# Designing a minibinder against the phosphohistidine phosphatase SixA

Our target is SixA from Thermithiobacillus: MELIFMRHGKAEDHALRPSDFERELTEEGRSRTLTVAAGLQQCLGEQKPRIWCSPLVRTRQTAEIVAGVLGGLEIELNEDIPDGHLHRLARGWSALNEDESLLIVGHEPHLSRWIAHLSGVVLPMKPACVAGLIVHPDKPTQGKLRWFAHPDVLGRVGTSTQMA

We start from this 79-residue minibinder: SDEVLSDKQKQLVREVFREFNKENKDFMFDKNNRMSEQIFLAIFWILGLKEKAIRNLFASLADEDGKIPLDTFEAWAKQ

Modelled complex:
């Protein structure tokens, strides 16, 4: 099964909202997320991942942009993402089909810690960074990092149609 | 061929490396300034290149320990 981790796009400073939960993507964050989503669509081809998303506003906004670009996919909110409950997330994705893919939209520092736990690789998960892992249902802690993309790289792929 | 990257494909690899190298050296290279094959494949997988061709590029740049030294990759990327 392919497991894809994405960090939310650039968000506004915490002082602009009554709580961290309500912080929204900046205009730059939305624009870069849209460009990254186009690059991700090109990488996935016809593949339609299931989308799990942290309920925080900035992660929902990120997931909504990605879901729209990928063809209007459904988004499932999941509290284990912001709470850092990897074991609960892993039990949930172990119930998915082997041929399914899953996109999780979440936050630092959880994403880099989870990727390191699953794959042994420490990734610098900046806003809108995306990483793909291959995980095995029998051996969920023996995942392999398949790919990692910085938003500038994904933006370049999404805008270049001359790769043919 | 499926075994060799074209000049255009090599230039794409150089461009991706340069973007990553700006701010991601600690990820790309270990504490001995060497890149593993796993990290190399992960960075360039998104380009959709033939696996044999990209692995052959890795092998052409790798040292005796099967890793790419930072200075070797930087020198190749400047071509």
């Amino acid at each position: 099964m392919e497991l894809i981790f994405m960090r939310h796009g650039k968000a506004e400073d915490h002082a602009l909202r009554p709580s961290d939960f309500e912080r929204e993507l900046t205009e730059e964050g939305r624009s870069r997320t849209l460009t990254v989503a186009a690059g991700l669509q090109q990488c996935l081809g016809e593949q339609k991942p299931r989308i799990w998303c942290s309920p925080l506003v900035r992660t929902r906004q990120t997931a909504e942009i990605v879901a729209g670009v990928l063809g209007g996919l459904e988004i499932e909110l999941n509290e284990d993402i912001p709470d850092g409950h990897l074991h609960r997330l892993a039990r949930g994705w172990s119930a998915l089909n082997e041929d399914e893919s899953l996109l999780i939209v979440g936050h630092e520092p959880h994403l880099s810690r989870w990727i390191a736990h699953l794959s042994g690789v420490v990734l610098p998960m900046k806003p809108a960074c995306v990483a793909g892992l291959i995980v095995h249902p029998d051996k969920p802690t023996q995942g392999k990092l398949r790919w990692f993309a910085h938003p500038d790289v994904l933006g370049r792929v999404g805008t270049s149609t001359q790769m043919a | 061929s499926d075994e060799v990257l074209s000049d255009k494909q090599k230039q794409l690899v150089r461009e991706v490396f340069r973007e990553f190298n700006k701010e991601n050296k600690d990820f790309m290279f270990d504490k001995n300034n060497r890149m593993s094959e796993q990290i190399f494949l992960a960075i360039f997988w998104i380009l959709g290149l033939k696996e044999k061709a990209i692995r052959n590029l890795f092998a052409s740049l790798a040292d005796e320990d099967g890793k790419i030294p930072l200075d070797t990759f930087e020198a190749w990327a400047k071509q």

The site combines a target strand around Trp147 and Phe148, a loop from Val121 to Lys126, and a helix carrying Asp152, Val153 and Arg156. The binder meets it with two helices. Every residue we mention above 100 belongs to the target, as does Cys43; the rest are the binder's. All the structures and binding effects here come from computation, and none has been measured.

## Phe27Pro

In this model, Phe27Pro appears to leave the binder worse at binding. Phe27, in the first helix, rests against the target's Leu123, Pro124 and Phe148. Proline only grazes the first two, and the salt bridge from Glu23 to Lys126 disappears. We probably lose nonpolar coverage and disturb the helix as well, so we keep phenylalanine.

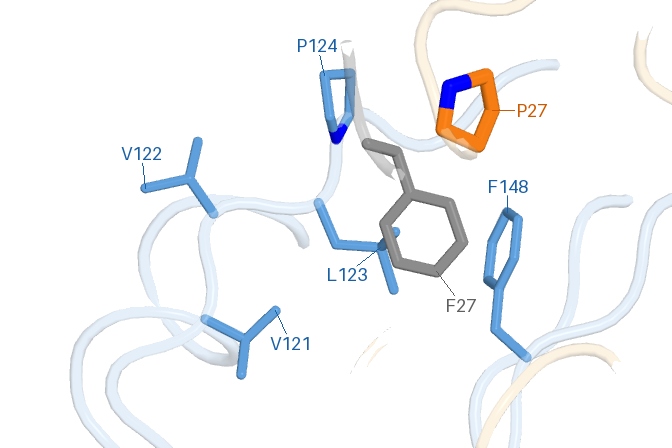
Phe27Pro near the target's Leu123, Pro124 and Phe148, with the old side chain gray, the new one orange and target residues blue. The close-ups each come from a single predicted structure, whose polar contacts are dashed; the description keeps to bonds found in a majority of the models.

## Asn24Tyr

The predicted affinity with Asn24Tyr exceeds that of the starting design. Asparagine, in the first helix, hardly reaches the target. Tyrosine lies against Leu123, Pro124, Lys126 and Phe148, and hydrogen-bonds to the backbone of Pro124. A ring with a polar tip seems well suited to this mix of nonpolar side chains and available backbone. We carry Tyr24 forward.

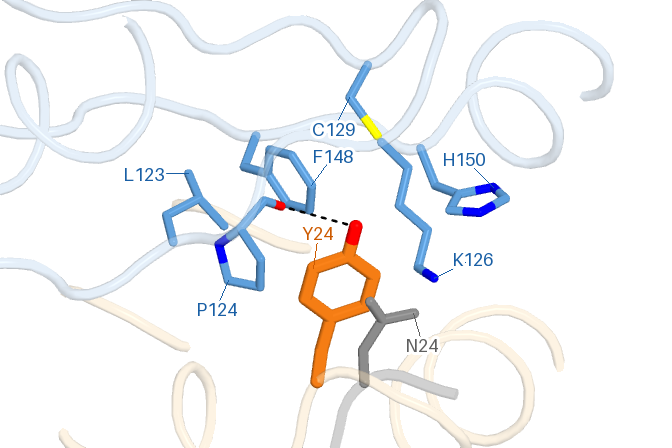
Asn24Tyr beside the target's Leu123, Pro124, Lys126 and Phe148.

## Ala42Asp

The bottom line on Ala42Asp is much poorer predicted binding. Ala42, in the second helix, sits against the target's Leu145 and makes a backbone-to-backbone hydrogen bond with Phe148. With aspartate, the binder cannot be placed reliably at all. Plausibly, such a close approach leaves a charged group too little room or water. Alanine stays.

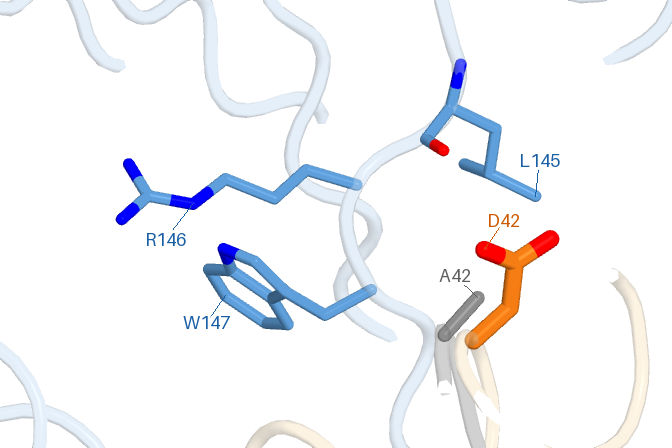
Ala42Asp by the target's Leu145, Arg146 and Trp147.

## Leu12Ile + Tyr24Trp + Lys50Tyr

After Leu12Ile + Tyr24Trp + Lys50Tyr, computed affinity falls sharply relative to the best design so far. Tryptophan lies on Phe148, Ala149 and His150, giving up tyrosine's loop contacts and hydrogen bond. Ile12 picks up Met163, while position 50 stays off the target. Losing the loop could explain the drop, but we cannot separate the three substitutions, and we keep none.

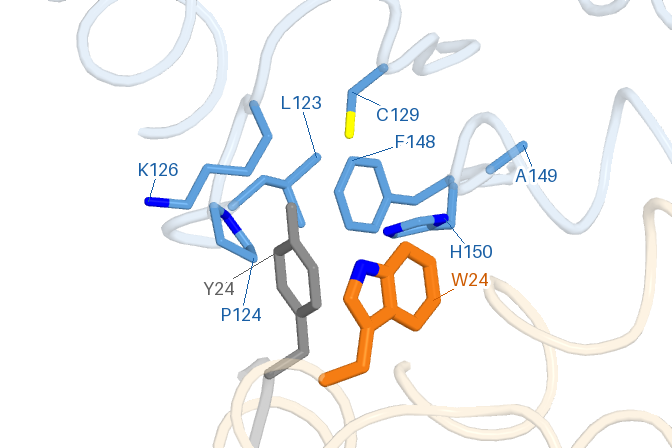
Tyr24Trp among the target's Pro124, Lys126, Phe148 and His150.

## Ile39Ser

Ile39Ser has an unfavorable effect on predicted binding. Ile39, in the second helix, leans on the target's Val121, whereas serine makes no lasting contact. The Glu19 salt bridge to Arg156 and the Phe27 contact with Phe148 also go. Serine is presumably too short and polar to partner a valine, so we retain isoleucine.

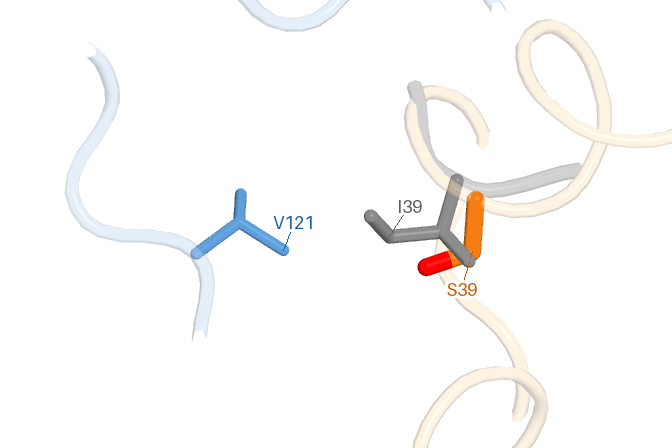
Ile39Ser opposite the target's Val121.

## Tyr24Glu

In the model, Tyr24Glu leaves the binder about as good at binding as before. Glutamate loses the backbone hydrogen bond and much of the ring's packing, but still touches Pro124 and forms a salt bridge with Lys126. The charge pair may compensate, giving us another way to hold this loop. With no clear gain, Tyr24 remains.

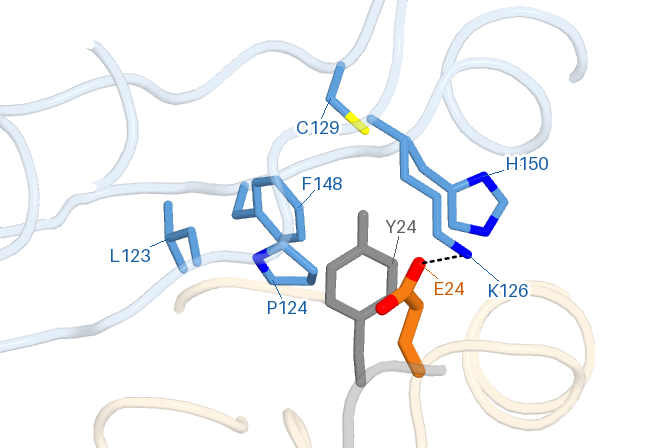
Tyr24Glu near the target's Pro124 and Lys126.

## Gln11Lys

The expected affinity with Gln11Lys roughly equals that of the best design so far. Neither side chain engages the target from this spot in the first helix, which probably explains the indifference. Tyr24 gains a hydrogen bond to the Lys126 backbone, without evident benefit. We stay with glutamine.

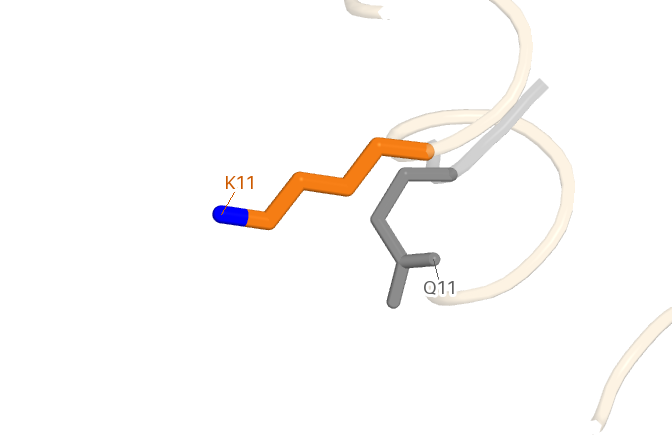
Gln11Lys, with no target residue close enough to draw.

## Lys50Arg

For Lys50Arg, the upshot is that predicted binding is essentially unaffected. We are exchanging one long, positive side chain for another in a binder loop, and neither has a persistent partner on the target. We keep lysine.

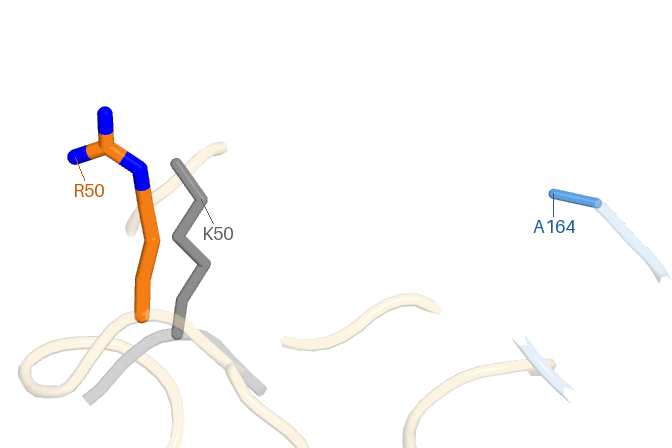
Lys50Arg with the target's Ala164.

## Ile46Pro

Following Ile46Pro, modelled affinity increases over the best design so far. Isoleucine, at the end of the second helix, contacts the target's Cys43, Trp147, Ala149 and Leu154. Proline keeps the first three and adds nothing, so the contacts alone don't explain the gain. Perhaps its compact, rigid ring favors a useful backbone shape. We carry Pro46 forward.

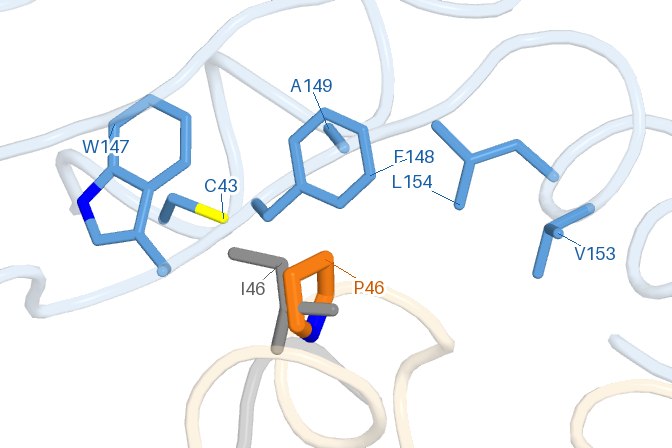
Ile46Pro against the target's Cys43, Trp147, Ala149 and Leu154.

## Asp26Asn + Phe27Ile + Pro46Lys

Asp26Asn + Phe27Ile + Pro46Lys is strongly unfavorable for predicted binding. Ile27 touches Leu123 and Pro124 but loses phenylalanine's reach to Val121, Leu145 and Phe148. Lys46 hydrogen-bonds to the backbone of the target's Cys43, yet brings a positive charge close to Arg146. Position 26 makes no steady contact either way. Lost packing and repulsion may both contribute, and we discard the set.

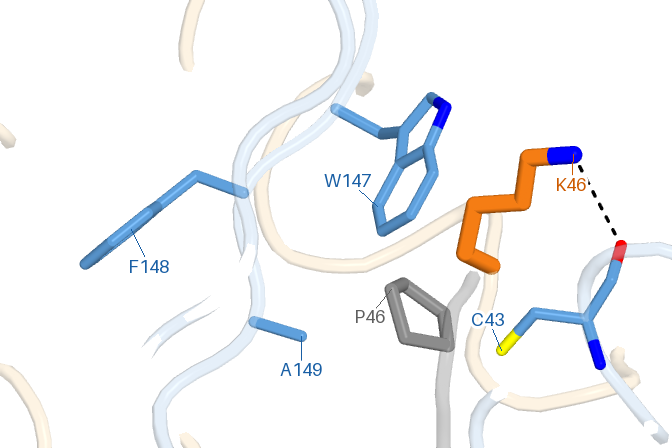
Pro46Lys near the target's Cys43, Trp147 and Ala149.

## Glu19Leu + Asp26Glu + Phe27Tyr

In this model, Glu19Leu + Asp26Glu + Phe27Tyr appears to make the binder better at binding. Glu19, in the first helix, pairs with Arg156 but also sits near the negative Asp152. Leucine gives up both and settles on His150. Tyr27 shifts onto Val122 and Pro124, while Glu26 stays clear of the target. Glu23 gains a hydrogen bond to His150, though it now approaches Asp152. This variant cannot tell us which substitution helps, and all three go forward.

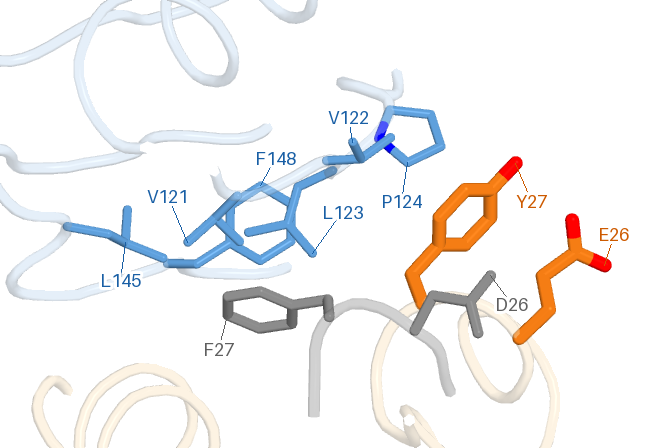
Phe27Tyr and Asp26Glu, with the target's Val121, Val122, Leu123 and Pro124.

## Glu15Arg + Phe20Leu + Gln38Glu

The computed affinity with Glu15Arg + Phe20Leu + Gln38Glu trails that of the best design so far. In the first helix, Arg15 replaces a salt bridge to Arg156 with two neighboring positive charges, and Leu20 keeps His150 but trades Phe148 for Val153. In the second, Glu38 comes to rest on Lys144. The charge reversal and the lost aromatic contact are both reasonable suspects. We adopt none of the three.

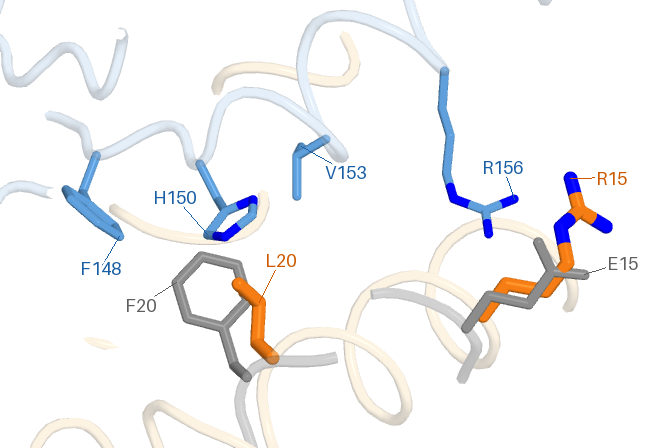
Phe20Leu and Glu15Arg facing the target's Phe148, His150, Val153 and Arg156.

## Tyr24Ile

The verdict on Tyr24Ile is far poorer predicted binding. Isoleucine touches Phe148 and His150 but abandons Leu123, Pro124 and Lys126, and it has no polar tip to offer the loop. Leu19 and Glu23 also lose interactions with His150. Since glutamate is tolerated here, the problem is probably the lost hold on the loop more than the missing ring. Tyrosine stays.

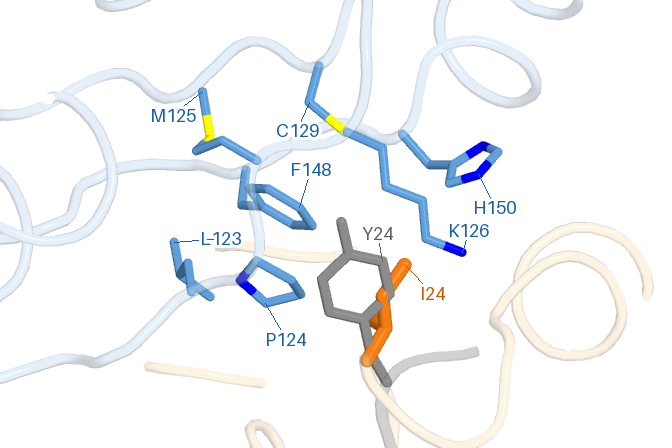
Tyr24Ile amid the target's Pro124, Lys126, Phe148 and His150.

## Leu19Glu

With Leu19Glu, predicted affinity decreases from the best design so far. Restoring glutamate removes the packing on His150 and puts a negative charge back beside Asp152, this time without a salt bridge to Arg156. That isolates one part of the earlier triple substitution and suggests that leucine contributes to its gain. We keep Leu19.

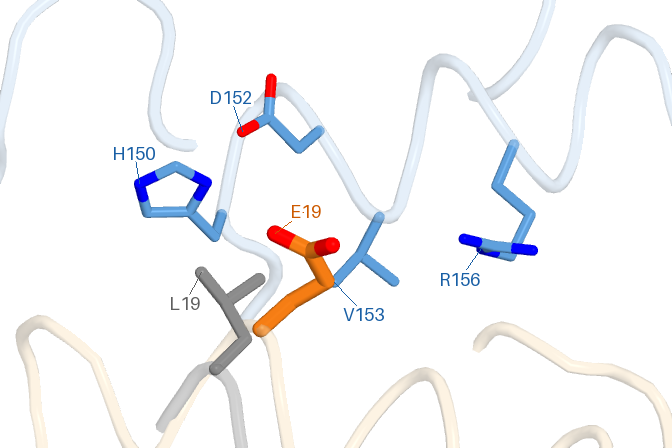
Leu19Glu near the target's His150, Asp152 and Arg156.

## Phe20Val + Tyr24Glu + Ala42Tyr

Phe20Val + Tyr24Glu + Ala42Tyr is highly unfavorable for modelled binding. Val20 loses Phe148 and His150 and only brushes Val153. Glu24 again pairs with Lys126. Tyr42 preserves the backbone hydrogen bond to Phe148 but trades Trp147 for Arg146. Tyr24Glu alone is neutral in an earlier design, so suspicion falls on the other two, though neither is isolated. We set this variant aside.

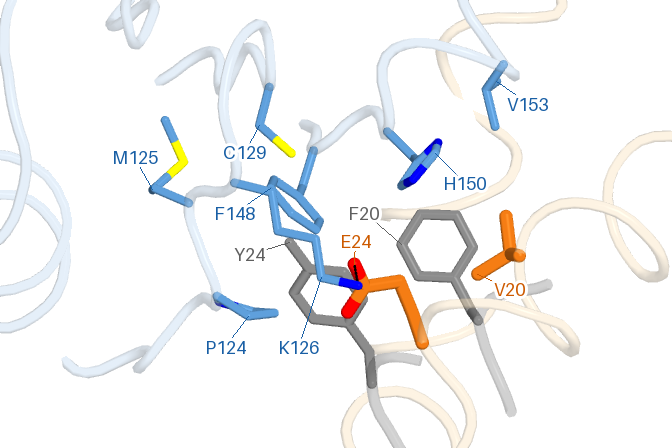
Tyr24Glu and Phe20Val, with the target's Lys126, Phe148, His150 and Val153.

## The resulting design

The best design overall carries Glu19Leu + Asn24Tyr + Asp26Glu + Phe27Tyr + Ile46Pro. It is predicted to bind far better than the starting design, with a confidently modelled interface.

Here is its sequence: SDEVLSDKQKQLVREVFRLFNKEYKEYMFDKNNRMSEQIFLAIFWPLGLKEKAIRNLFASLADEDGKIPLDTFEAWAKQ

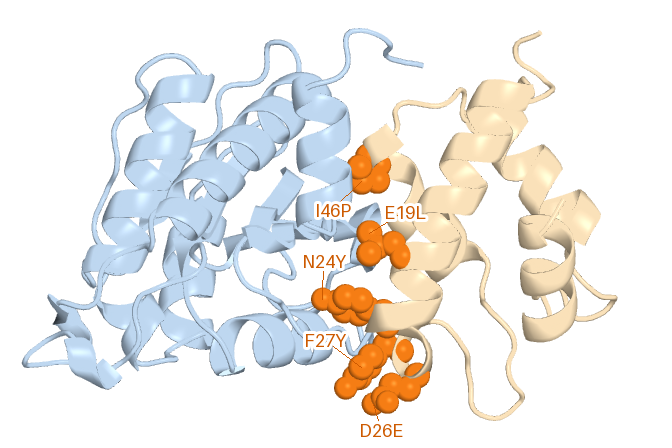
The final complex, with the target pale blue, the binder pale orange and side chains that differ from the start as orange spheres.

## What this target wants from a binder

Along the first helix, the predictions favor a side chain at position 24 that holds the target's loop: tyrosine bonding to the Pro124 backbone, or glutamate pairing with Lys126. They favor leucine at 19, on His150 and uncharged near Asp152. The best design also keeps aromatic rings at 20 and 27, against Phe148 and the loop respectively, and glutamates at 15 and 23, opposite Arg156 and Lys126, though the individual evidence for these is thinner.

Along the second helix, they favor nonpolar Ile39 against Val121, small Ala42 where the backbone bonds to Phe148, and compact Pro46 on Trp147 and Ala149, with Trp45 packing alongside. Positions 11 and 50 appear indifferent to the single substitutions tried.

The predictions argue most strongly against aspartate at 42 and isoleucine at 24, and also against glutamate at 19, proline at 27 and serine at 39. Positive charges beside the target's Arg146 or Arg156 look unwise too, although we see those only in combined variants.